# A minibinder against the alkaline shock protein of Peptoniphilus

Target, the Peptoniphilus alkaline shock protein: MTENYLIETKSDGEVRISEDVIATIAVVAAESVEGVVDMQSNLKYSVTEMLGVKNLNKGVKVSIGEKEAVIDVFITVEYGKNIVEICKEVQVKIKEAVESMTDLEVVEANIHVSGIAVPDKEKARA

Starting design, a 65-residue minibinder: GPRRYLYFTYPGLNGKATITVVDPSEEQLEILSDEDVEVDGDIYTVTLSDDEAFQALAEKLIAVL

In silico complex, binder last:
Amino acid sequence: MTENYLIETKSDGEVRISEDVIATIAVVAAESVEGVVDMQSNLKYSVTEMLGVKNLNKGVKVSIGEKEAVIDVFITVEYGKNIVEICKEVQVKIKEAVESMTDLEVVEANIHVSGIAVPDKEKARA
Amino acid sequence: GPRRYLYFTYPGLNGKATITVVDPSEEQLEILSDEDVEVDGDIYTVTLSDDEAFQALAEKLIAVL
Repeated sequence: MTENYLIETKSDGEVRISEDVIATIAVVAAESVEGVVDMQSNLKYSVTEMLGVKNLNKGVKVSIGEKEAVIDVFITVEYGKNIVEICKEVQVKIKEAVESMTDLEVVEANIHVSGIAVPDKEKARA
Repeated sequence: GPRRYLYFTYPGLNGKATITVVDPSEEQLEILSDEDVEVDGDIYTVTLSDDEAFQALAEKLIAVL
């Protein structure tokens, strides 16, 4: 079940940021990185149990603390690309985007490459 | 098409990177035999603290898909 928070004004002045909004920001950031083919929202159940992530929203899991966020992103990466470099760039882009658009600090951005896009036997320009 | 039995987890500052192979092929098992592997059923996990080792192992496993 997707957990959604609306930005609202409560009697005590508390404001909440929607997890769906944060997930969308993270998707846009991740897809901006060269070598990221797509987000991956369907994982083998045994892997979701092992990683402790369930019910991904657009391939993203967001956990919000008091003023902090832990973000898990599941991506498909292009075959032959440097996975470490892509993951580091995705981490930077997510942190920059989320922190610039919200009051949250991204304290962890965990990048899961859950698919490798093997190129078509035809040339890339075909 | 995409190969989805390999998972690479690259955590933030407090975590270690892992490579997880679900139901590995015989070629993948040979590659993994050189590593310190945790096995849970059909799930084989290697934890790596060095980026170069991580990338090298990932490339080996992908090459035999």

All structures and effects described here came from computation, not experiment.

The binder's first strand ran alongside a target strand, with Phe8 and Tyr10 forming backbone hydrogen bonds to target Val113 and Ile111. In the following loop, the backbones of Pro11 and Gly12 bonded to target Gln91 and Asn110. The binder's second helix lay against target Val84, where its Gln55 bonded to the backbone and its Asp51 formed a salt bridge with nearby target Lys88.

## The first strand and second helix

With L6T, T9D and V39I, the binder was predicted to grip the target better. On the first strand, Asp9 kept threonine's hydrogen bond to target His112, and a carboxylate may suit that histidine. Thr6 only grazed the target, and Ile39, on the third strand, made no lasting contact. Binder Tyr5 also gained contacts with target Val47 and Ser114. No single substitution could be credited, and all three were carried forward as the running best.

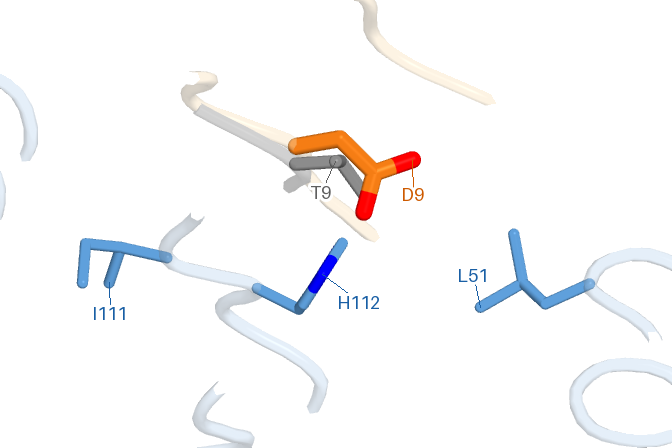
T9D near target Leu51, Ile111 and His112, with the old side chain gray, the new one orange and target residues blue. Each close-up shows one of several predicted models, with close polar atoms joined by dashes; the text counts only contacts that most of the models share.

I43L, D51Q and L65V left the predicted hold far looser than that of the running best. The mutant could not be placed reliably. Previously, Ile43 on the fourth strand had met target Met50, and terminal Leu65 had met target Ile116. Neutral Gln51 could not replace the salt bridge to target Lys88, one possible cause.

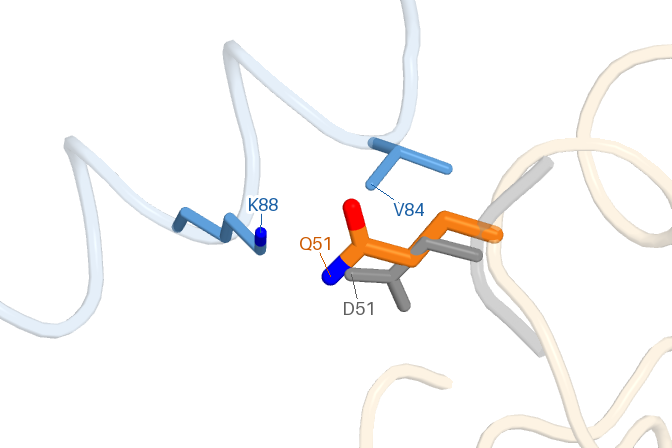
D51Q with target Val84 and Lys88.

For R3F, R4G and F54Y, computed binding worsened. The two N-terminal arginines had made little or no contact, and helix residue Tyr54 met target Val84 as phenylalanine had. The binder shifted, however, and its Tyr5 lost contact with target Val47 and Ser114. Which substitution moved it was unclear.

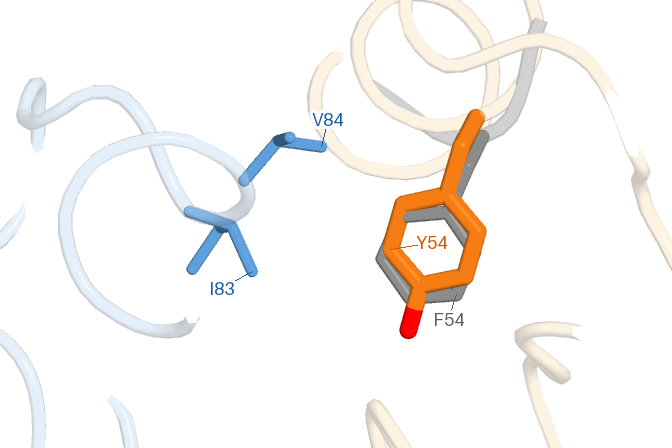
F54Y with target Ile83 and Val84.

## The first strand, its loop and the neighbouring helix

The Y5L, P11K and G12F mutant lost much of its predicted affinity, and its pose moved. Binder Tyr5 had spanned target Lys44, Val47 and Ser114, whereas leucine only brushed Ser114. In the loop, Lys11 and Phe12 touched target Asn110 and Gln91, but both backbone hydrogen bonds disappeared. Proline and glycine probably allowed a turn that other residues adopt less readily.

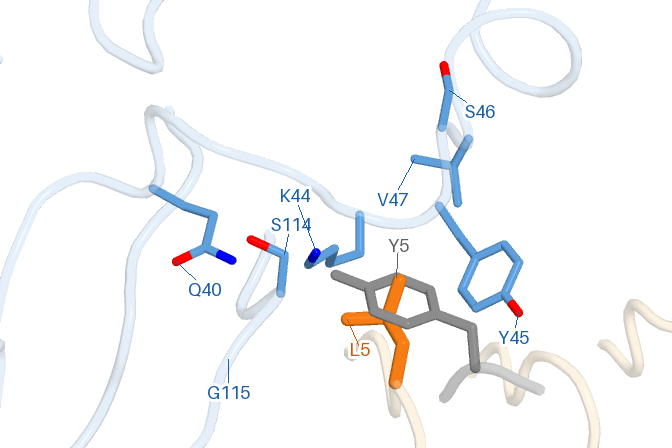
Y5L with target residues including Lys44, Val47 and Ser114.

In brief, L13A, Q55M and A58E were predicted to be far worse. No dependable pose emerged. Loop residue Leu13 had rested against target Glu108. In the helix, methionine lacked the amide with which Gln55 bonded to the backbone of target Ile83 and Val84, while Glu58 brought charge to a position beside hydrophobic target Ile83. Either could have disrupted docking.

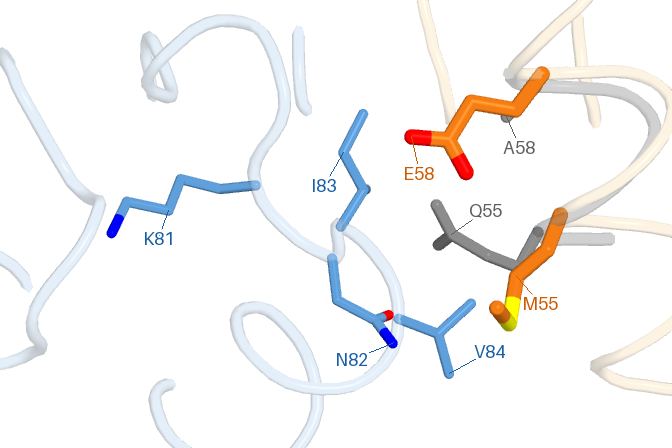
Q55M and A58E with target Lys81, Asn82, Ile83 and Val84.

With P11T, G12Q and F54Y, the modelled binder gripped the target worse. Tyr54 still met target Val84, and Gln12 lay against target Gln91, but the loop again lost both backbone bonds. Polar replacements preserved them no better than the previous pair, suggesting that loop shape mattered.

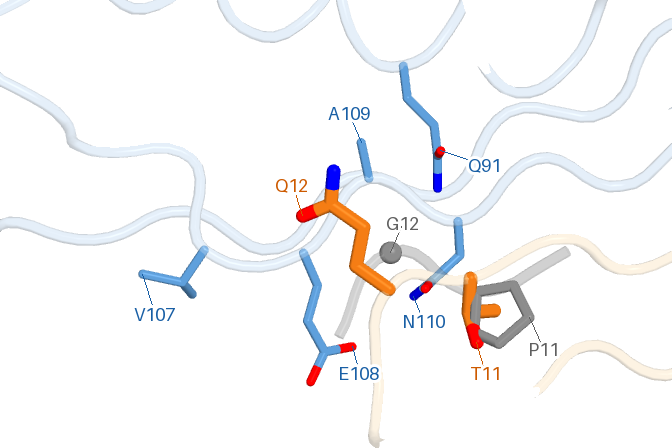
G12Q and P11T with target residues including Gln91 and Asn110.

Y7S, E27D and S49K left the predicted hold tighter than that of the running best. On the first strand, Tyr7 had covered target Val47, Met50 and Leu51, while serine only skimmed Val113 and Ser114. Asp27 in the first helix and Lys49 in a loop made no steady contact. Binder Phe54 and Ile62 now reached target Ile83, so removing the ring may have let the helix settle, although that was not isolated. This mutant became the running best.

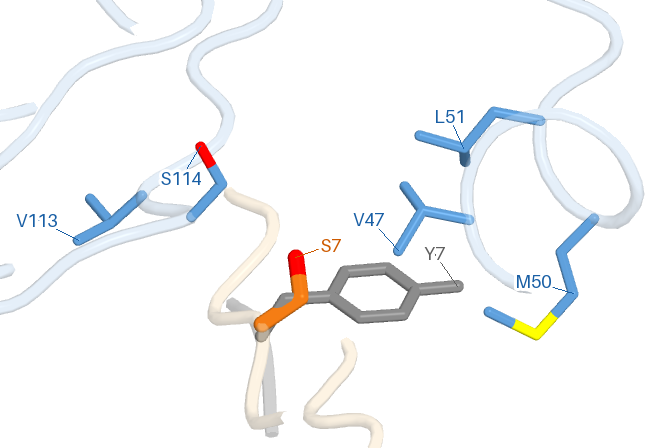
Y7S with target Val47, Met50, Leu51, Val113 and Ser114.

For S7M, Q55E and A58M, computed binding worsened sharply, and the complex could not be modelled with confidence. Positions 7 and 58, both in light contact before, became bulkier. Glutamate also lacked the hydrogen-bond donor of Gln55 and added a charge, which may have suited the target backbone at Ile83 and Val84 poorly.

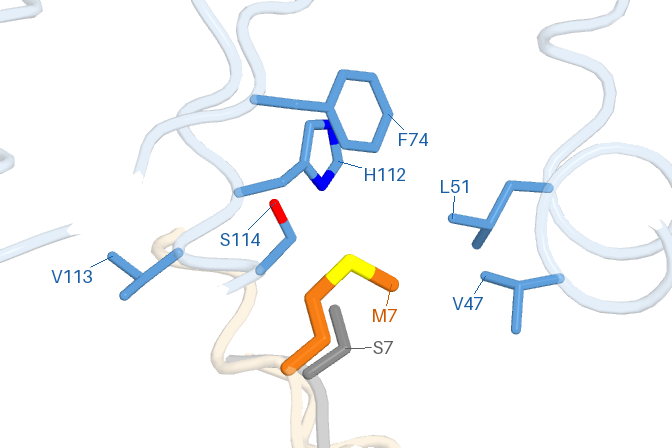
S7M with target residues including Val47, Leu51, Val113 and Ser114.

The D9N, P11N and G12Y mutant lost a great deal of predicted affinity. Asn9 kept the bond to target His112, though without a charge. Tyr12 leaned against target Gln91, but the loop's backbone bonds to target Gln91 and Asn110 vanished again. New side-chain contact apparently did not make up for them.

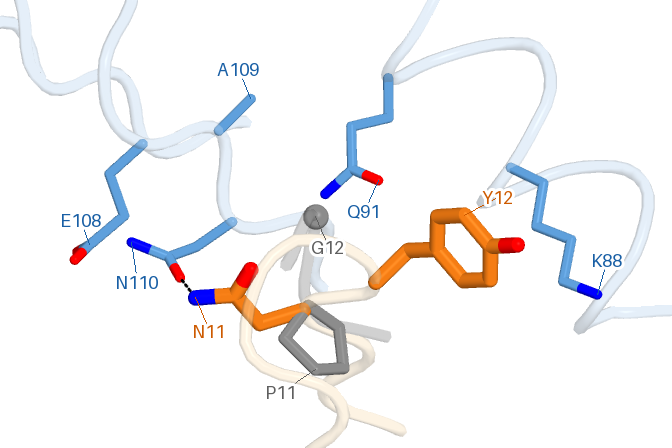
G12Y and P11N with target residues including Gln91 and Asn110, the old binder laid onto the new pose.

The prediction for Y10E, D51E and L65R was, in short, far worse. Binder Tyr10 had lain across target Val84, Cys87, Lys88 and Gln91, whereas glutamate made no stable contact. Arg65 lost target Ile116, the pose shifted, and both strand-pairing bonds went. Glu51 retained its salt bridge, so placing charges at two largely nonpolar contacts seemed the likelier cause.

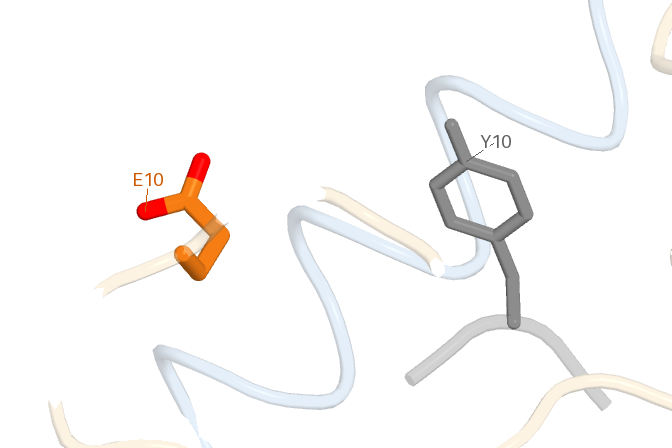
Y10E, the old binder laid onto the new pose, with no target residue close enough to be drawn.

## Around target Val47 and Ser114

With Y5F, D9T and L65I, the binder was expected to grip the target far worse. Phe5 met target Met50 instead of Val47 and Ser114, and Thr9 kept the bond to target His112. Ile65, branched nearer its backbone than leucine, scarcely reached target Ile116. Several small losses may have added up.

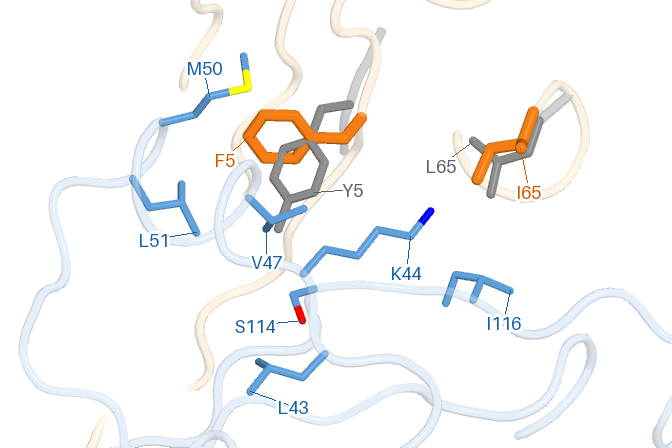
Y5F and L65I with target residues including Val47, Met50, Ser114 and Ile116.

Y5Q, D9E and I43H left the computed hold much looser than that of the running best. Gln5 only brushed the tyrosine's former partners, and His43 had little contact with target Met50, consistent with polar side chains suiting this greasy patch poorly. Glu9 lost the hydrogen bond to target His112, perhaps because it was too long.

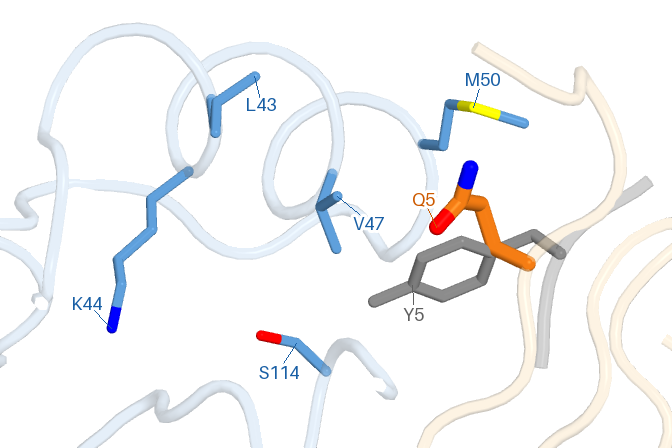
Y5Q with target Leu43, Lys44, Val47, Met50 and Ser114.

For Y5L, S7Y and Q55N, predicted binding worsened greatly. Leu5 gave up target Val47 and Ser114, which the restored Tyr7 took over. Asn55, one carbon shorter than glutamine, touched target Val84 but no longer bonded to the backbone, probably for lack of reach.

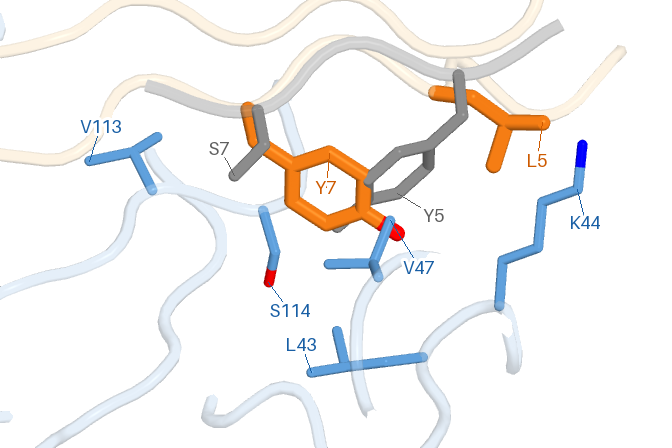
S7Y and Y5L with target Leu43, Lys44, Val47, Val113 and Ser114.

## The hydrophobic contacts along the strand and helix

The F8Y, Q55L and L65N mutant lost much of its modelled affinity. Tyr8 stayed paired with target Val113, but neither it nor Asn65 held the earlier contacts with target Ile116. Leu55 lay against target Asn82 and Val84, yet had no side-chain group for hydrogen bonding. Both ends of the helix thus appeared less well anchored.

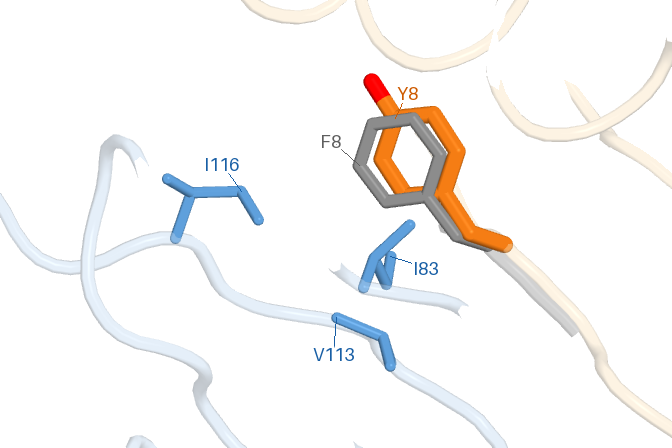
F8Y with target Ile83, Val113 and Ile116.

In a word, Y5F, N14G and A17P were predicted to be better. Phe5 kept tyrosine's contacts with target Val47 and Ser114, suggesting that the hydroxyl was dispensable. Loop residues 14 and 17 had no lasting target contact before or after, so contacts did not explain the gain. Since Y5F had also appeared in a much poorer mutant, its effect may have depended on context. All three were carried into the running best.

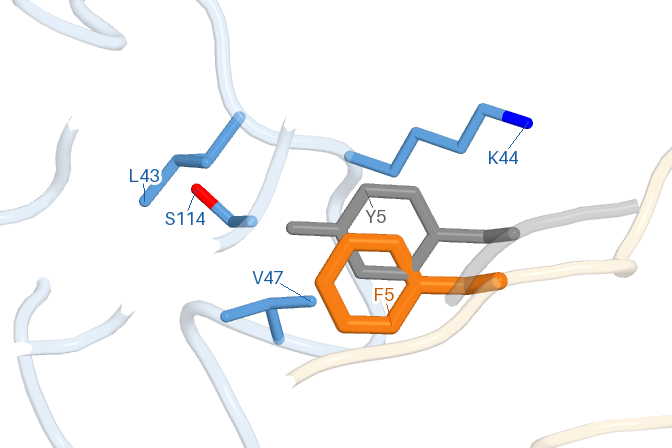
Y5F with target Leu43, Lys44, Val47 and Ser114.

With F5I, F8Y and Q55N, the predicted grip was far worse. Ile5 traded target Ser114 for Lys44, and Tyr8 kept phenylalanine's contacts while adding target Ile83. Asn55 again missed the backbone bonds, the most evident loss.

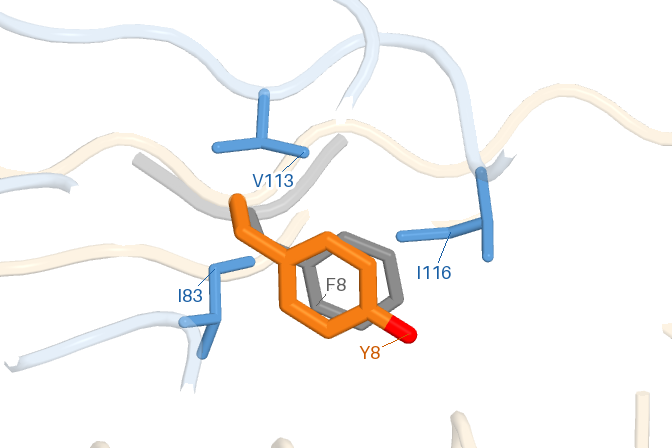
F8Y with target Ile83, Val113 and Ile116.

Y10F, Q55N and I62L left the modelled hold far looser than that of the running best. Phe10 kept the strand pairing but lost target Lys88 and Gln91, hinting that the hydroxyl suited this polar rim. In the helix, Leu62 gained a backbone bond to target Tyr79 but lost Ile83. Asn55 once more lacked glutamine's bonds, so the cause could not be separated.

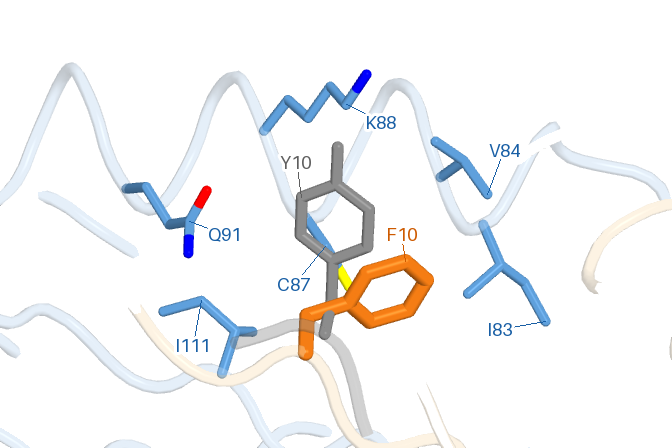
Y10F with target residues including Val84, Cys87, Lys88 and Gln91.

For F5L, S7Y and D9T, computed binding worsened. Leu5 left target Val47 and Ser114 for Met50, which binder Ile43 no longer touched. Tyr7 reached target Leu51 and Ser114, and Thr9 still bonded to target His112. A ring at position 7 apparently did not compensate for the other changes.

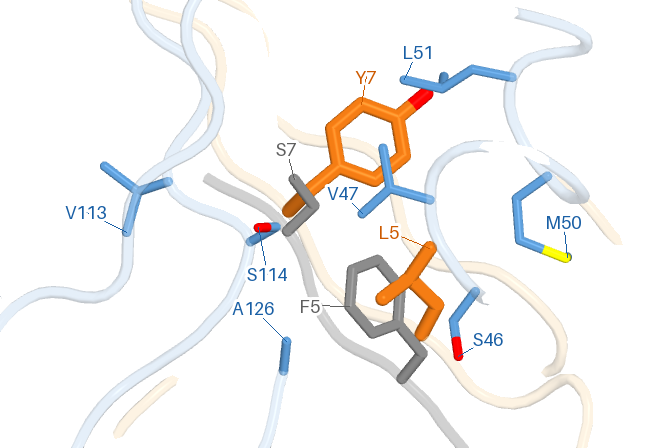
F5L and S7Y with target residues including Val47, Met50, Leu51 and Ser114.

The S7M, F8I and A58W mutant lost much of its predicted affinity. Met7, like serine, made only light contact. Ile8 lost the backbone bond to target Val113 and the contact with Ile116, while Trp58 reached target Ile83 and Ile116. The binder shifted, possibly because the large indole pushed on the helix as the strand lost its aromatic anchor.

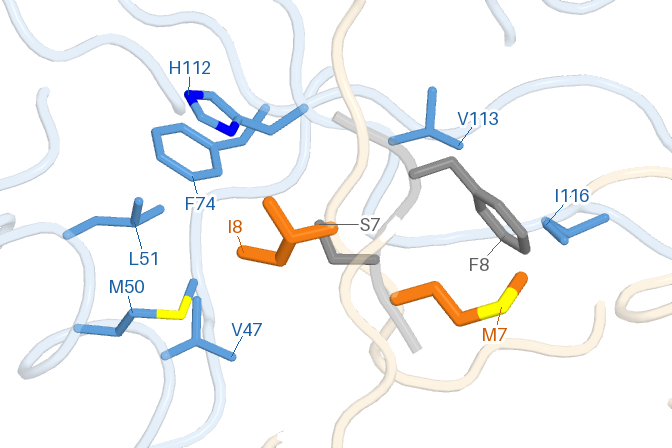
F8I and S7M with target residues including Val47, Val113 and Ile116.

## The complex as a whole

The best design combined Y5F, L6T, Y7S, T9D, N14G, A17P, E27D, V39I and S49K. Its interface was modelled with confidence, and it was predicted to bind far better than the start.

Final design: GPRRFTSFDYPGLGGKPTITVVDPSEDQLEILSDEDVEIDGDIYTVTLKDDEAFQALAEKLIAVL

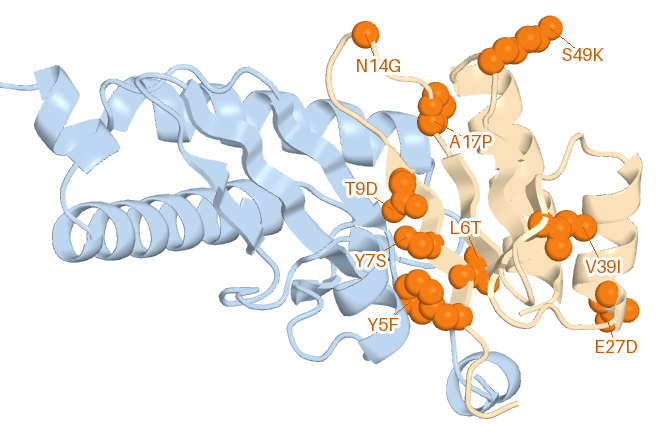
The whole final complex, with the target pale blue, the binder pale orange and side chains that differ from the start as orange spheres.

Because substitutions came in threes, the preferences at single positions remained inferences. The predictions favored a binder strand paired with target Ile111 and Val113, carrying Phe8 against target Val113 and Ile116, and Tyr10 against the target helix from Val84 to Gln91. On that strand they also favored an aromatic ring at position 5 for target Val47 and Ser114, a small residue at 7, and a short hydrogen-bonding side chain at 9, preferably aspartate, for target His112. Pro11 and Gly12 presented the loop backbone to target Gln91 and Asn110.

On the binder's helix, the predictions favored Gln55 for the target backbone at Ile83 and Val84, an acid at 51 for target Lys88, and a small Ala58. Hydrophobic Phe54, Ile62 and terminal Leu65 covered target Ile83, Val84 and Ile116, while Ile43 met target Met50. They disfavored replacing Gln55 or the Pro11–Gly12 turn, enlarging position 58, and putting polar or charged side chains at the hydrophobic contacts.